Substitutions in a minibinder against a fibronectin type-III domain-containing protein

The surface covered by the binder ran across several β-strands of the target, over neighbouring loops and out to its N-terminal segment. The target was a fibronectin type-III domain-containing protein from Bacilli, and the binder was a 93-residue helical minibinder. All structures and all effects of sequence changes were predicted by computation, and none was measured.

Target sequence: MLKLHPNAPQKPAIPTNLTGTTTVTQANLTWDDAAGATNYSIYRDGEKVGDSAIASYKDTNLTADTEYSYQVTATNESGESDKSTELKLKTSAGSGK

Starting binder sequence: DLNLEGLSPDEAEDAIQNFLMPILEPLQRRAAQLRRRKAFNEQVIRDLRRQFPRNDRIARRIIRILKRIIRRIERRMARVRRQIAGVRALMAQ

Folding the sequences together gives this model.
């Protein structure tokens, strides 16, 4: 009689290859999917701003001509990974630029 | 179709992201799905190895089948990851 272990044995790997682009008010982030992840948490300037079930995230309502620092963690039922390396992105200055 | 004529750089960037993100998201969902299927089959192999003797003929046959399934999943994952990389490259300009 076979018994299965449904829970992940450990928290996920740290996400890698975080990249992104910006507009005046948005940042579009993508990264490589992390082993063991069922979800991701997105941090902007050290504060959590959202979650995503896939390896991408659109951040909105940003201020023009402003630098933001992003990190991502992977999560599952066993926990949350350490934060990725920082990605610094600067929004565009606006329509005249 | 994607038309960038007459757009400012910011408008063009937004148009590109809005065009490509709906293509990228399903690919990323498929990759995550495939990874979960792979992980499930790997866990079944581990449970079989823990619960049956190493020379059990039925368990070894099941493990062989599961390894074949995992290899098929890995090939599909490789193709999807190449598609993801291609879309990400277009998004980065």
């Amino acid at each position: 009689m076979l018994k299965l272990h449904p829970n992940a044995p450990q928290k996920p790997a740290i996400p890698t290859n975080l990249t992104g682009t910006t507009t005046v008010t948005q940042a579009n982030l993508t990264w490589d999917d992390a082993a063991g992840a069922t979800n991701y948490s997105i941090y902007r300037d050290g504060e959590k701003v959202g979650d995503s079930a896939i390896a991408s995230y659109k951040d909105t309502n940003l201020t023009a001509d402003t630098e933001y620092s992003y990190q991502v963690t992977a999560t599952n039922e066993s926990g949350e990974s350490d934060k990725s390396t920082e990605l610094k992105l600067k929004t565009s200055a606006g329509s005249g630029k | 179709d994607l038309n960038l004529e007459g757009l400012s750089p910011d408008e063009a960037e937004d148009a590109i992201q809005n065009f490509l993100m709906p293509i990228l998201e399903p690919l990323q969902r498929r990759a995550a799905q495939l990874r979960r299927r792979k992980a499930f089959n790997e866990q079944v192999i581990r449970d079989l190895r823990r619960q049956f003797p190493r020379n059990d003929r039925i368990a070894r046959r099941i493990i062989r089948i599961l390894k074949r399934i995992i290899r098929r999943i890995e090939r599909r994952m490789a193709r999807v990851r190449r598609q993801i990389a291609g879309v990400r490259a277009l998004m980065a300009q």

Each variant was made from, and compared with, the best design at that point, called the parent. Target residues are marked as such, and all others belong to the binder.

Predicted engagement of the target by the Asp47Glu/Arg88Gln variant waned sharply. In the parent, Asp47 on helix 1 lay against target Leu4 and His5 and hydrogen-bonded to the latter. Arg88 on helix 2 hydrogen-bonded to target Asn17, Thr19 and Thr30, rested on target Trp31 and formed a salt bridge with target Asp32. Glutamine lacks arginine's reach and charge, but the variant could not be placed reliably, leaving the cause uncertain.

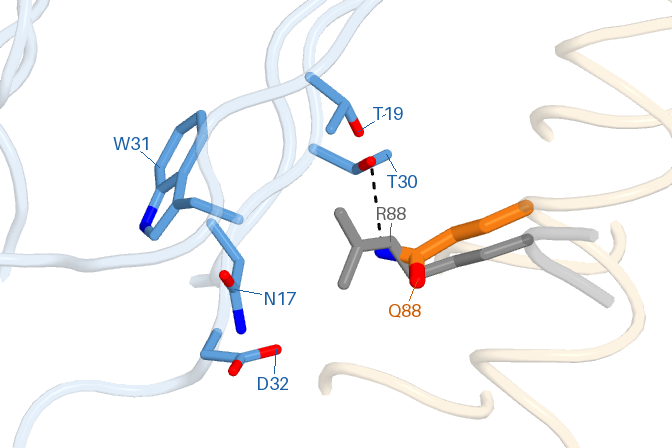
Arg88Gln is shown with target Asn17, Thr19, Thr30, Trp31 and Asp32, with the old side chain gray, the new one orange and target residues blue. Throughout, dashed lines are the polar contacts of just the one model drawn; the discussion ignores those that don't recur across predictions.

The binder bearing Asp14Gln, Gln28Trp and Arg88Leu was predicted to engage the target far less tightly than the parent. On helix 1, Asp14 had only grazed the target, whereas Gln28 had lain against target Ile54 and hydrogen-bonded to target Ser56 and the backbone of target Ala55. No dependable binding mode emerged, perhaps because two hydrogen-bonding side chains became largely hydrophobic at once.

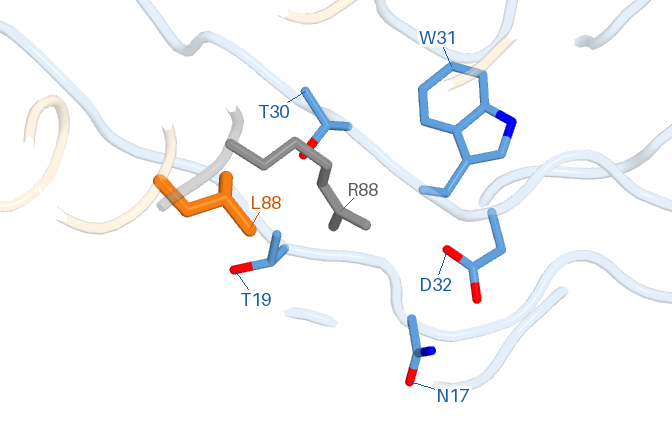
Arg88Leu is shown with target Asn17, Thr19, Thr30, Trp31 and Asp32.

With Phe52Trp and Arg88Ala, the binder was expected to bind much worse. Phe52, in a loop, had only brushed target Met1, so removal of the arginine's polar network seemed the likelier cause. The substitutions were not separated, however, and the variant's placement was uncertain.

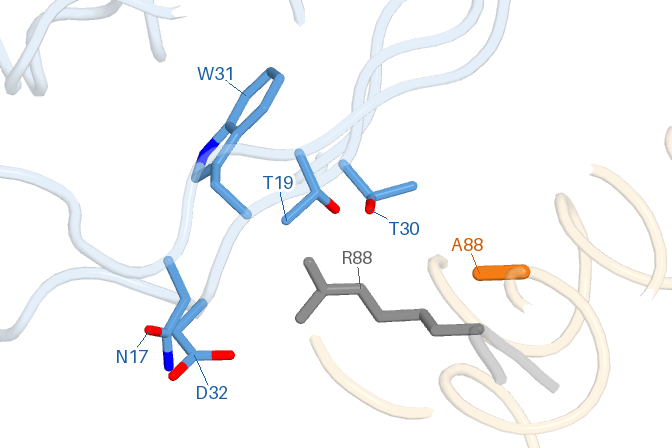
Arg88Ala is shown with target Asn17, Thr19, Thr30, Trp31 and Asp32.

For Ala31Asp with Leu48Ile, predicted affinity was greatly diminished versus the parent. On helix 1, Ala31 had sat at the edge of target Asp33, and Leu48 had rested against target Leu2. Charge repulsion or a poorer fit of the β-branched isoleucine could have contributed, but there was no reliable complex in which to check either.

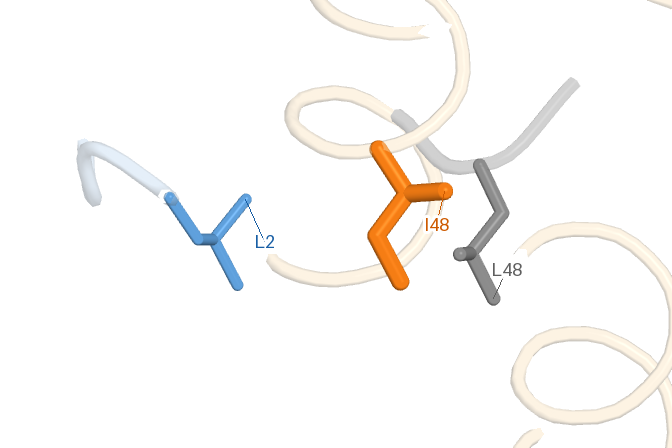
Leu48Ile is shown with target Leu2.

Modelled binding after Arg29Met and Asp47Phe was worse than that of the parent. Arg29 on helix 1 had leaned on target Ile54, a contact that methionine could in principle supply. Phenylalanine, by contrast, cannot reproduce the side-chain hydrogen bonds of Asp47 to target His5. This explanation remained tentative because the variant had no well-defined placement.

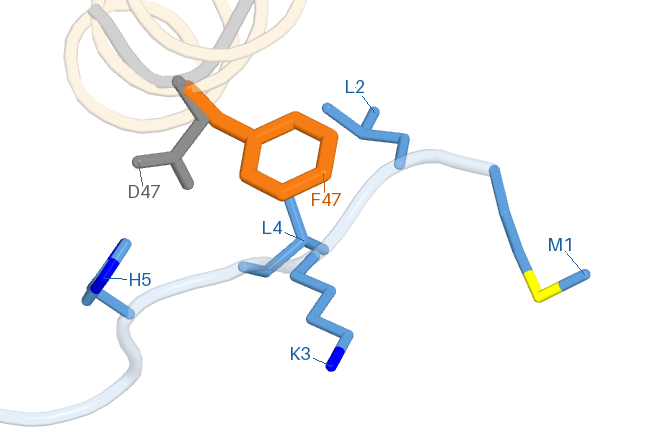
Asp47Phe is shown with target Met1 through His5, with the variant laid onto the parent's pose.

Together, Phe40Ile and Gln43Glu lowered predicted binding. These helix 1 residues had contacted target Leu4 and His5, respectively, whereas Ile40 made no consistent contact and Glu43 only skimmed target Asn7. The hold on the target's N-terminal segment appeared to loosen. Elsewhere Asp10 lost hydrogen bonds, and new contacts such as Leu24 against target Thr30 evidently did not compensate.

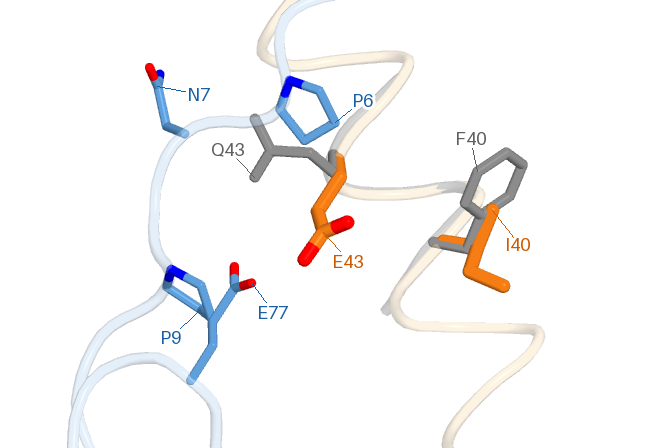
Gln43Glu and Phe40Ile are shown with target Pro6, Asn7, Pro9 and Glu77, with the parent laid onto the new pose.

Computed engagement by the Asp47Glu/Arg88Val variant waned. Glu47 kept its packing and its bond to the backbone of target His5 but lost the bond to that side chain. Val88 retained only packing against target Thr30. The loss was smaller than with Asp47Glu/Arg88Gln, suggesting that valine was better tolerated than glutamine in this background, possibly through that packing.

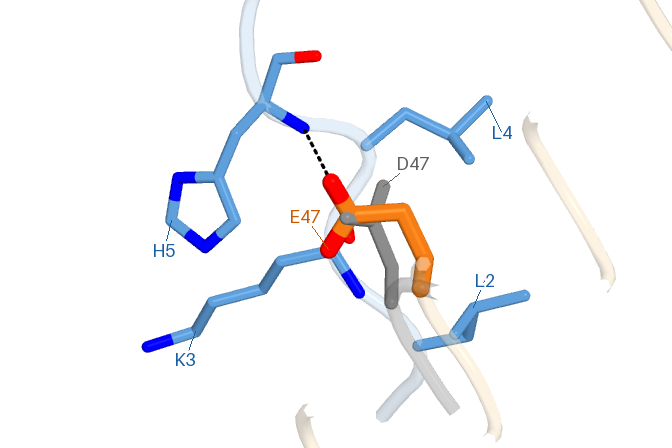
Asp47Glu is shown with target Leu2, Lys3, Leu4 and His5.

The binder bearing Arg35Met and Gln93Asn was predicted to engage the target more tightly than the parent. Met35 on helix 1 still lay against target Asp33 and Ala35 but gave up the salt bridge to the former. The C-terminal residue 93 had no stable contact in either form, and Asp14 replaced Asp10 against target Thr23. These contacts did not readily explain the gain. Both substitutions were carried forward.

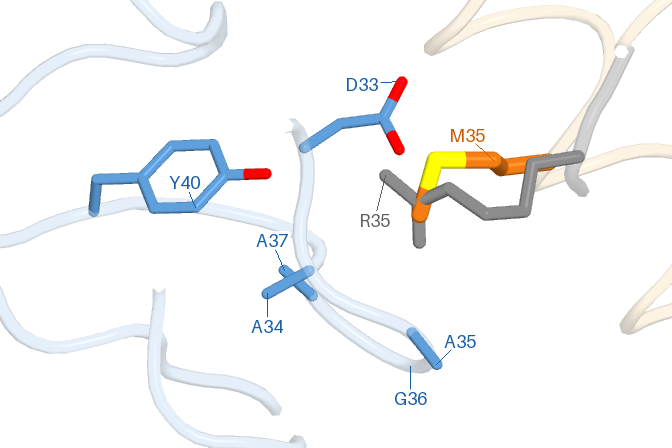
Arg35Met is shown with target Asp33 through Ala37 and target Tyr40.

With Pro22Asp, Met35Arg and Arg88Lys, the binder was expected to bind better. The return to Arg35 restored the salt bridge with target Asp33, while Lys88 kept only packing and a hydrogen bond with target Thr30. Position 22 made no lasting contact before or after, although removing a proline may have steadied helix 1. No single substitution could be credited, but the full Arg88 network appeared dispensable in this combination. This variant became the parent.

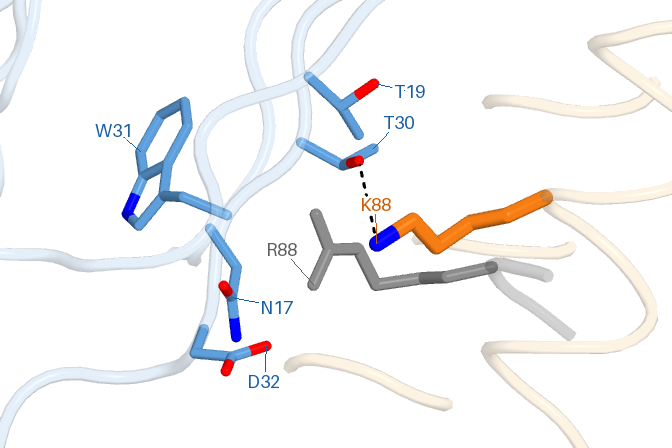
Arg88Lys is shown with target Asn17, Thr19, Thr30, Trp31 and Asp32.

For Asn18Glu with Arg50Tyr, predicted affinity fell far below the parent's. On helix 1, the hydrogen bond from Asn18 to target Lys58 became a salt bridge, and Tyr50 settled against target His5, which Arg50 had scarcely reached. These seemingly favorable contacts did not explain the result. The cost may have arisen nearby, where Gln17 lost its hydrogen bond to target Asn28 and Met21 its contact with target Lys58.

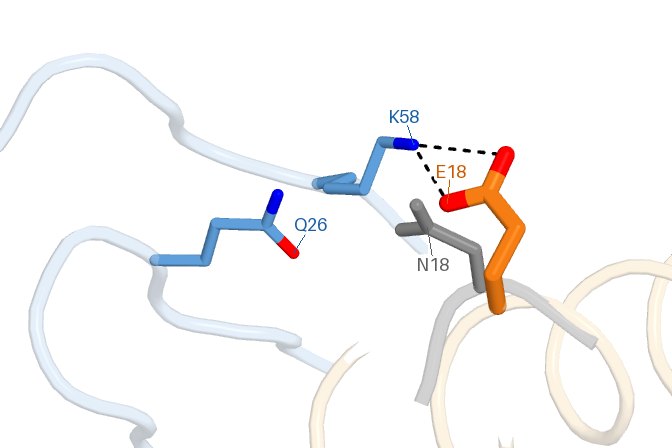
Asn18Glu is shown with target Gln26 and Lys58.

Modelled binding after Gln17Ser, Met21Arg and Phe52Ile was much worse than that of the parent. Gln17 had hydrogen-bonded to target Thr21 and Asn28, Met21 had lain across target Asn28, Tyr57 and Lys58, and Phe52 had been peripheral. No reliable complex resulted. Serine may have been too short to reach the strands, and arginine may have been repelled by target Lys58.

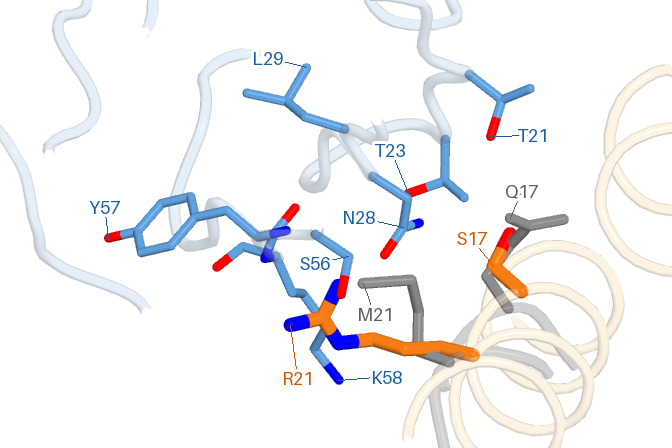
Met21Arg and Gln17Ser are shown with target residues including Thr21, Thr23, Asn28, Tyr57 and Lys58.

Together, Ala31Glu and Met77Arg raised predicted binding. Neither position had made a consistent contact in the parent. Arg77 now reached from helix 2 to form a salt bridge with target Asp33, and Glu31 lay against the same residue despite their like charges. The added positive charge plausibly offset that repulsion, although neither substitution was tested alone. Gln28 also regained a hydrogen bond to target Ser56, while Lys88 lost its bond to target Thr30. Both substitutions were carried forward.

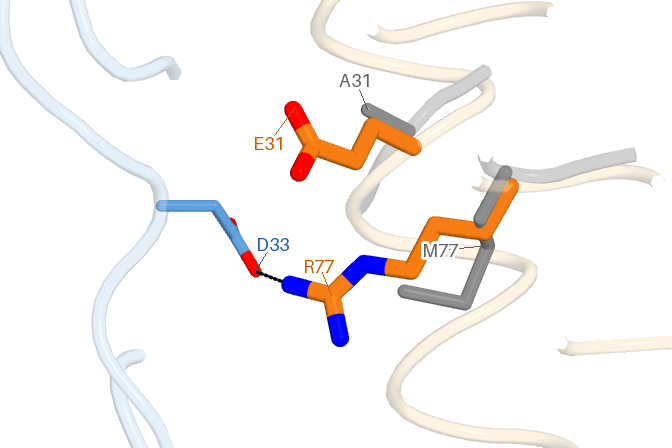
Ala31Glu and Met77Arg are shown with target Asp33.

Predicted engagement by the Glu13His/Met21Phe/Gln28Asn variant dropped steeply. Phe21 covered more of the target's strands than methionine had, but position 13 on helix 1 lost contact with target Thr23. The shorter Asn28 touched only target Ile54, without the hydrogen bonds to target Ala55 and Ser56. Broader packing apparently did not make up for these losses.

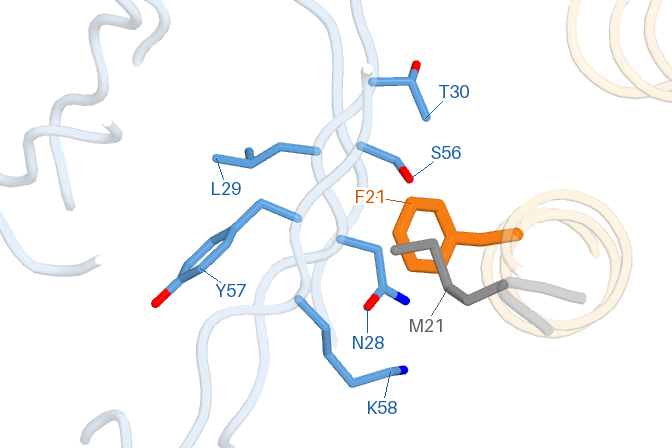
Met21Phe is shown with target Asn28 through Thr30 and target Ser56 through Lys58.

The binder bearing Arg29Tyr and Arg77His was computed to engage the target about as tightly as the parent. Tyr29 kept the contact with target Ile54 and added target Ala53, whereas His77 lost the salt bridge to target Asp33. The effects may have cancelled, or both may have been small. The parent was retained.

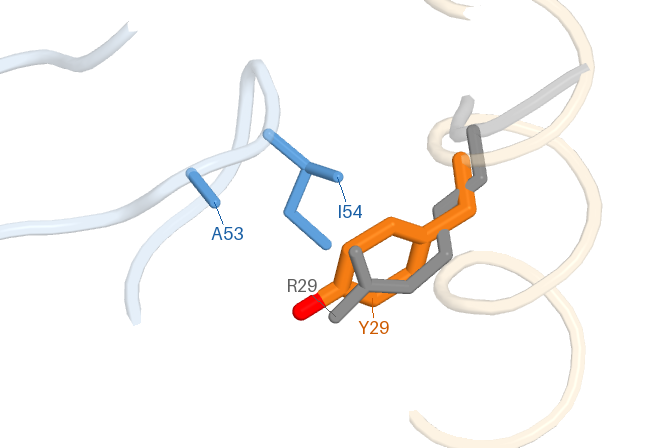
Arg29Tyr is shown with target Ala53 and Ile54.

With Asp14Tyr and Leu48Ile, the binder was expected to bind far worse. Asp14 had hydrogen-bonded to target Thr23 and rested on target Gln26, and tyrosine reversed those roles. Its bulk may have displaced Asp10, which lost its contacts with target Val24 and Ser95. Ile48 still touched target Leu2, but both variants containing it fared very poorly, so it could not be excluded as a cause.

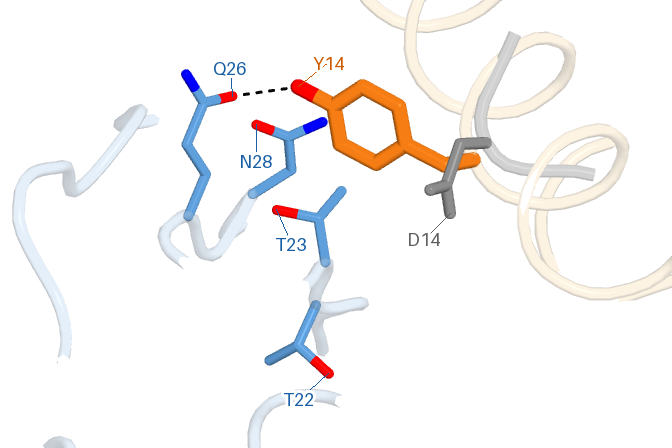
Asp14Tyr is shown with target Thr22, Thr23, Gln26 and Asn28, with the parent laid onto the new pose.

For Ala32Phe with Asp47Ser, predicted affinity remained close to the parent's. Ala32 on helix 1 had hardly met target Asp33, and Phe32 reached target Thr38. Ser47 kept the bond to the backbone of target His5, added one to the backbone of target Lys3, and lay against target Leu2 and Leu4. A small polar residue thus seemed sufficient in this pairing. Neither substitution was carried forward.

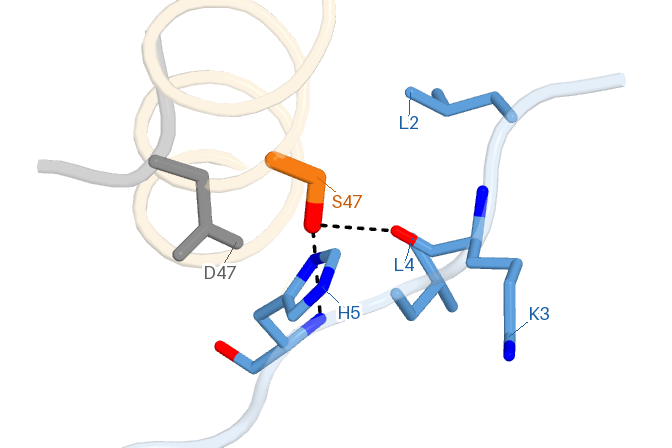
Asp47Ser is shown with target Leu2, Lys3, Leu4 and His5.

The best design overall carried Pro22Asp, Ala31Glu, Met77Arg, Arg88Lys and Gln93Asn, with position 35 back at its original arginine. It was predicted to bind far better than the starting design, and its interface was modelled with confidence.

Final binder sequence: DLNLEGLSPDEAEDAIQNFLMDILEPLQRREAQLRRRKAFNEQVIRDLRRQFPRNDRIARRIIRILKRIIRRIERRRARVRRQIAGVKALMAN

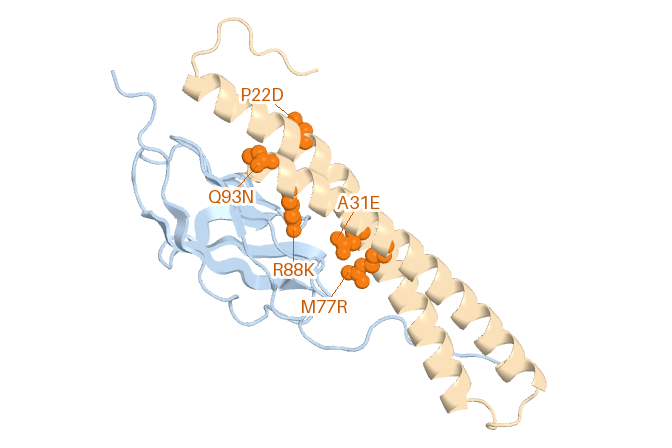
The final complex is shown with the target pale blue, the binder pale orange and side chains that differ from the start as orange spheres.

Overall, the predictions favored an interface carried mainly by helix 1, although each preference was inferred from combined substitutions. Along the target's strands and adjoining loops, they favored polar side chains of suitable length at Asp10, Glu13, Asp14, Gln17, Asn18 and Gln28, with flexible, nonpolar Met21 among them. Target Asp33 was met by Arg35 and Arg77, though neither salt bridge appeared indispensable. The target's N-terminal segment suited hydrophobic Leu48 beside hydrogen-bonding residues at 43, 47 and 51, with aspartate or serine at 47. At 88, the predictions favored lysine or arginine, since every variant with a neutral residue there lost ground. They also argued against combinations that placed aromatic residues at 14, 21, 28 or 47, shortened Gln17 or Gln28, put arginine at 21, introduced isoleucine at 40 or 48, or paired Glu18 with Tyr50.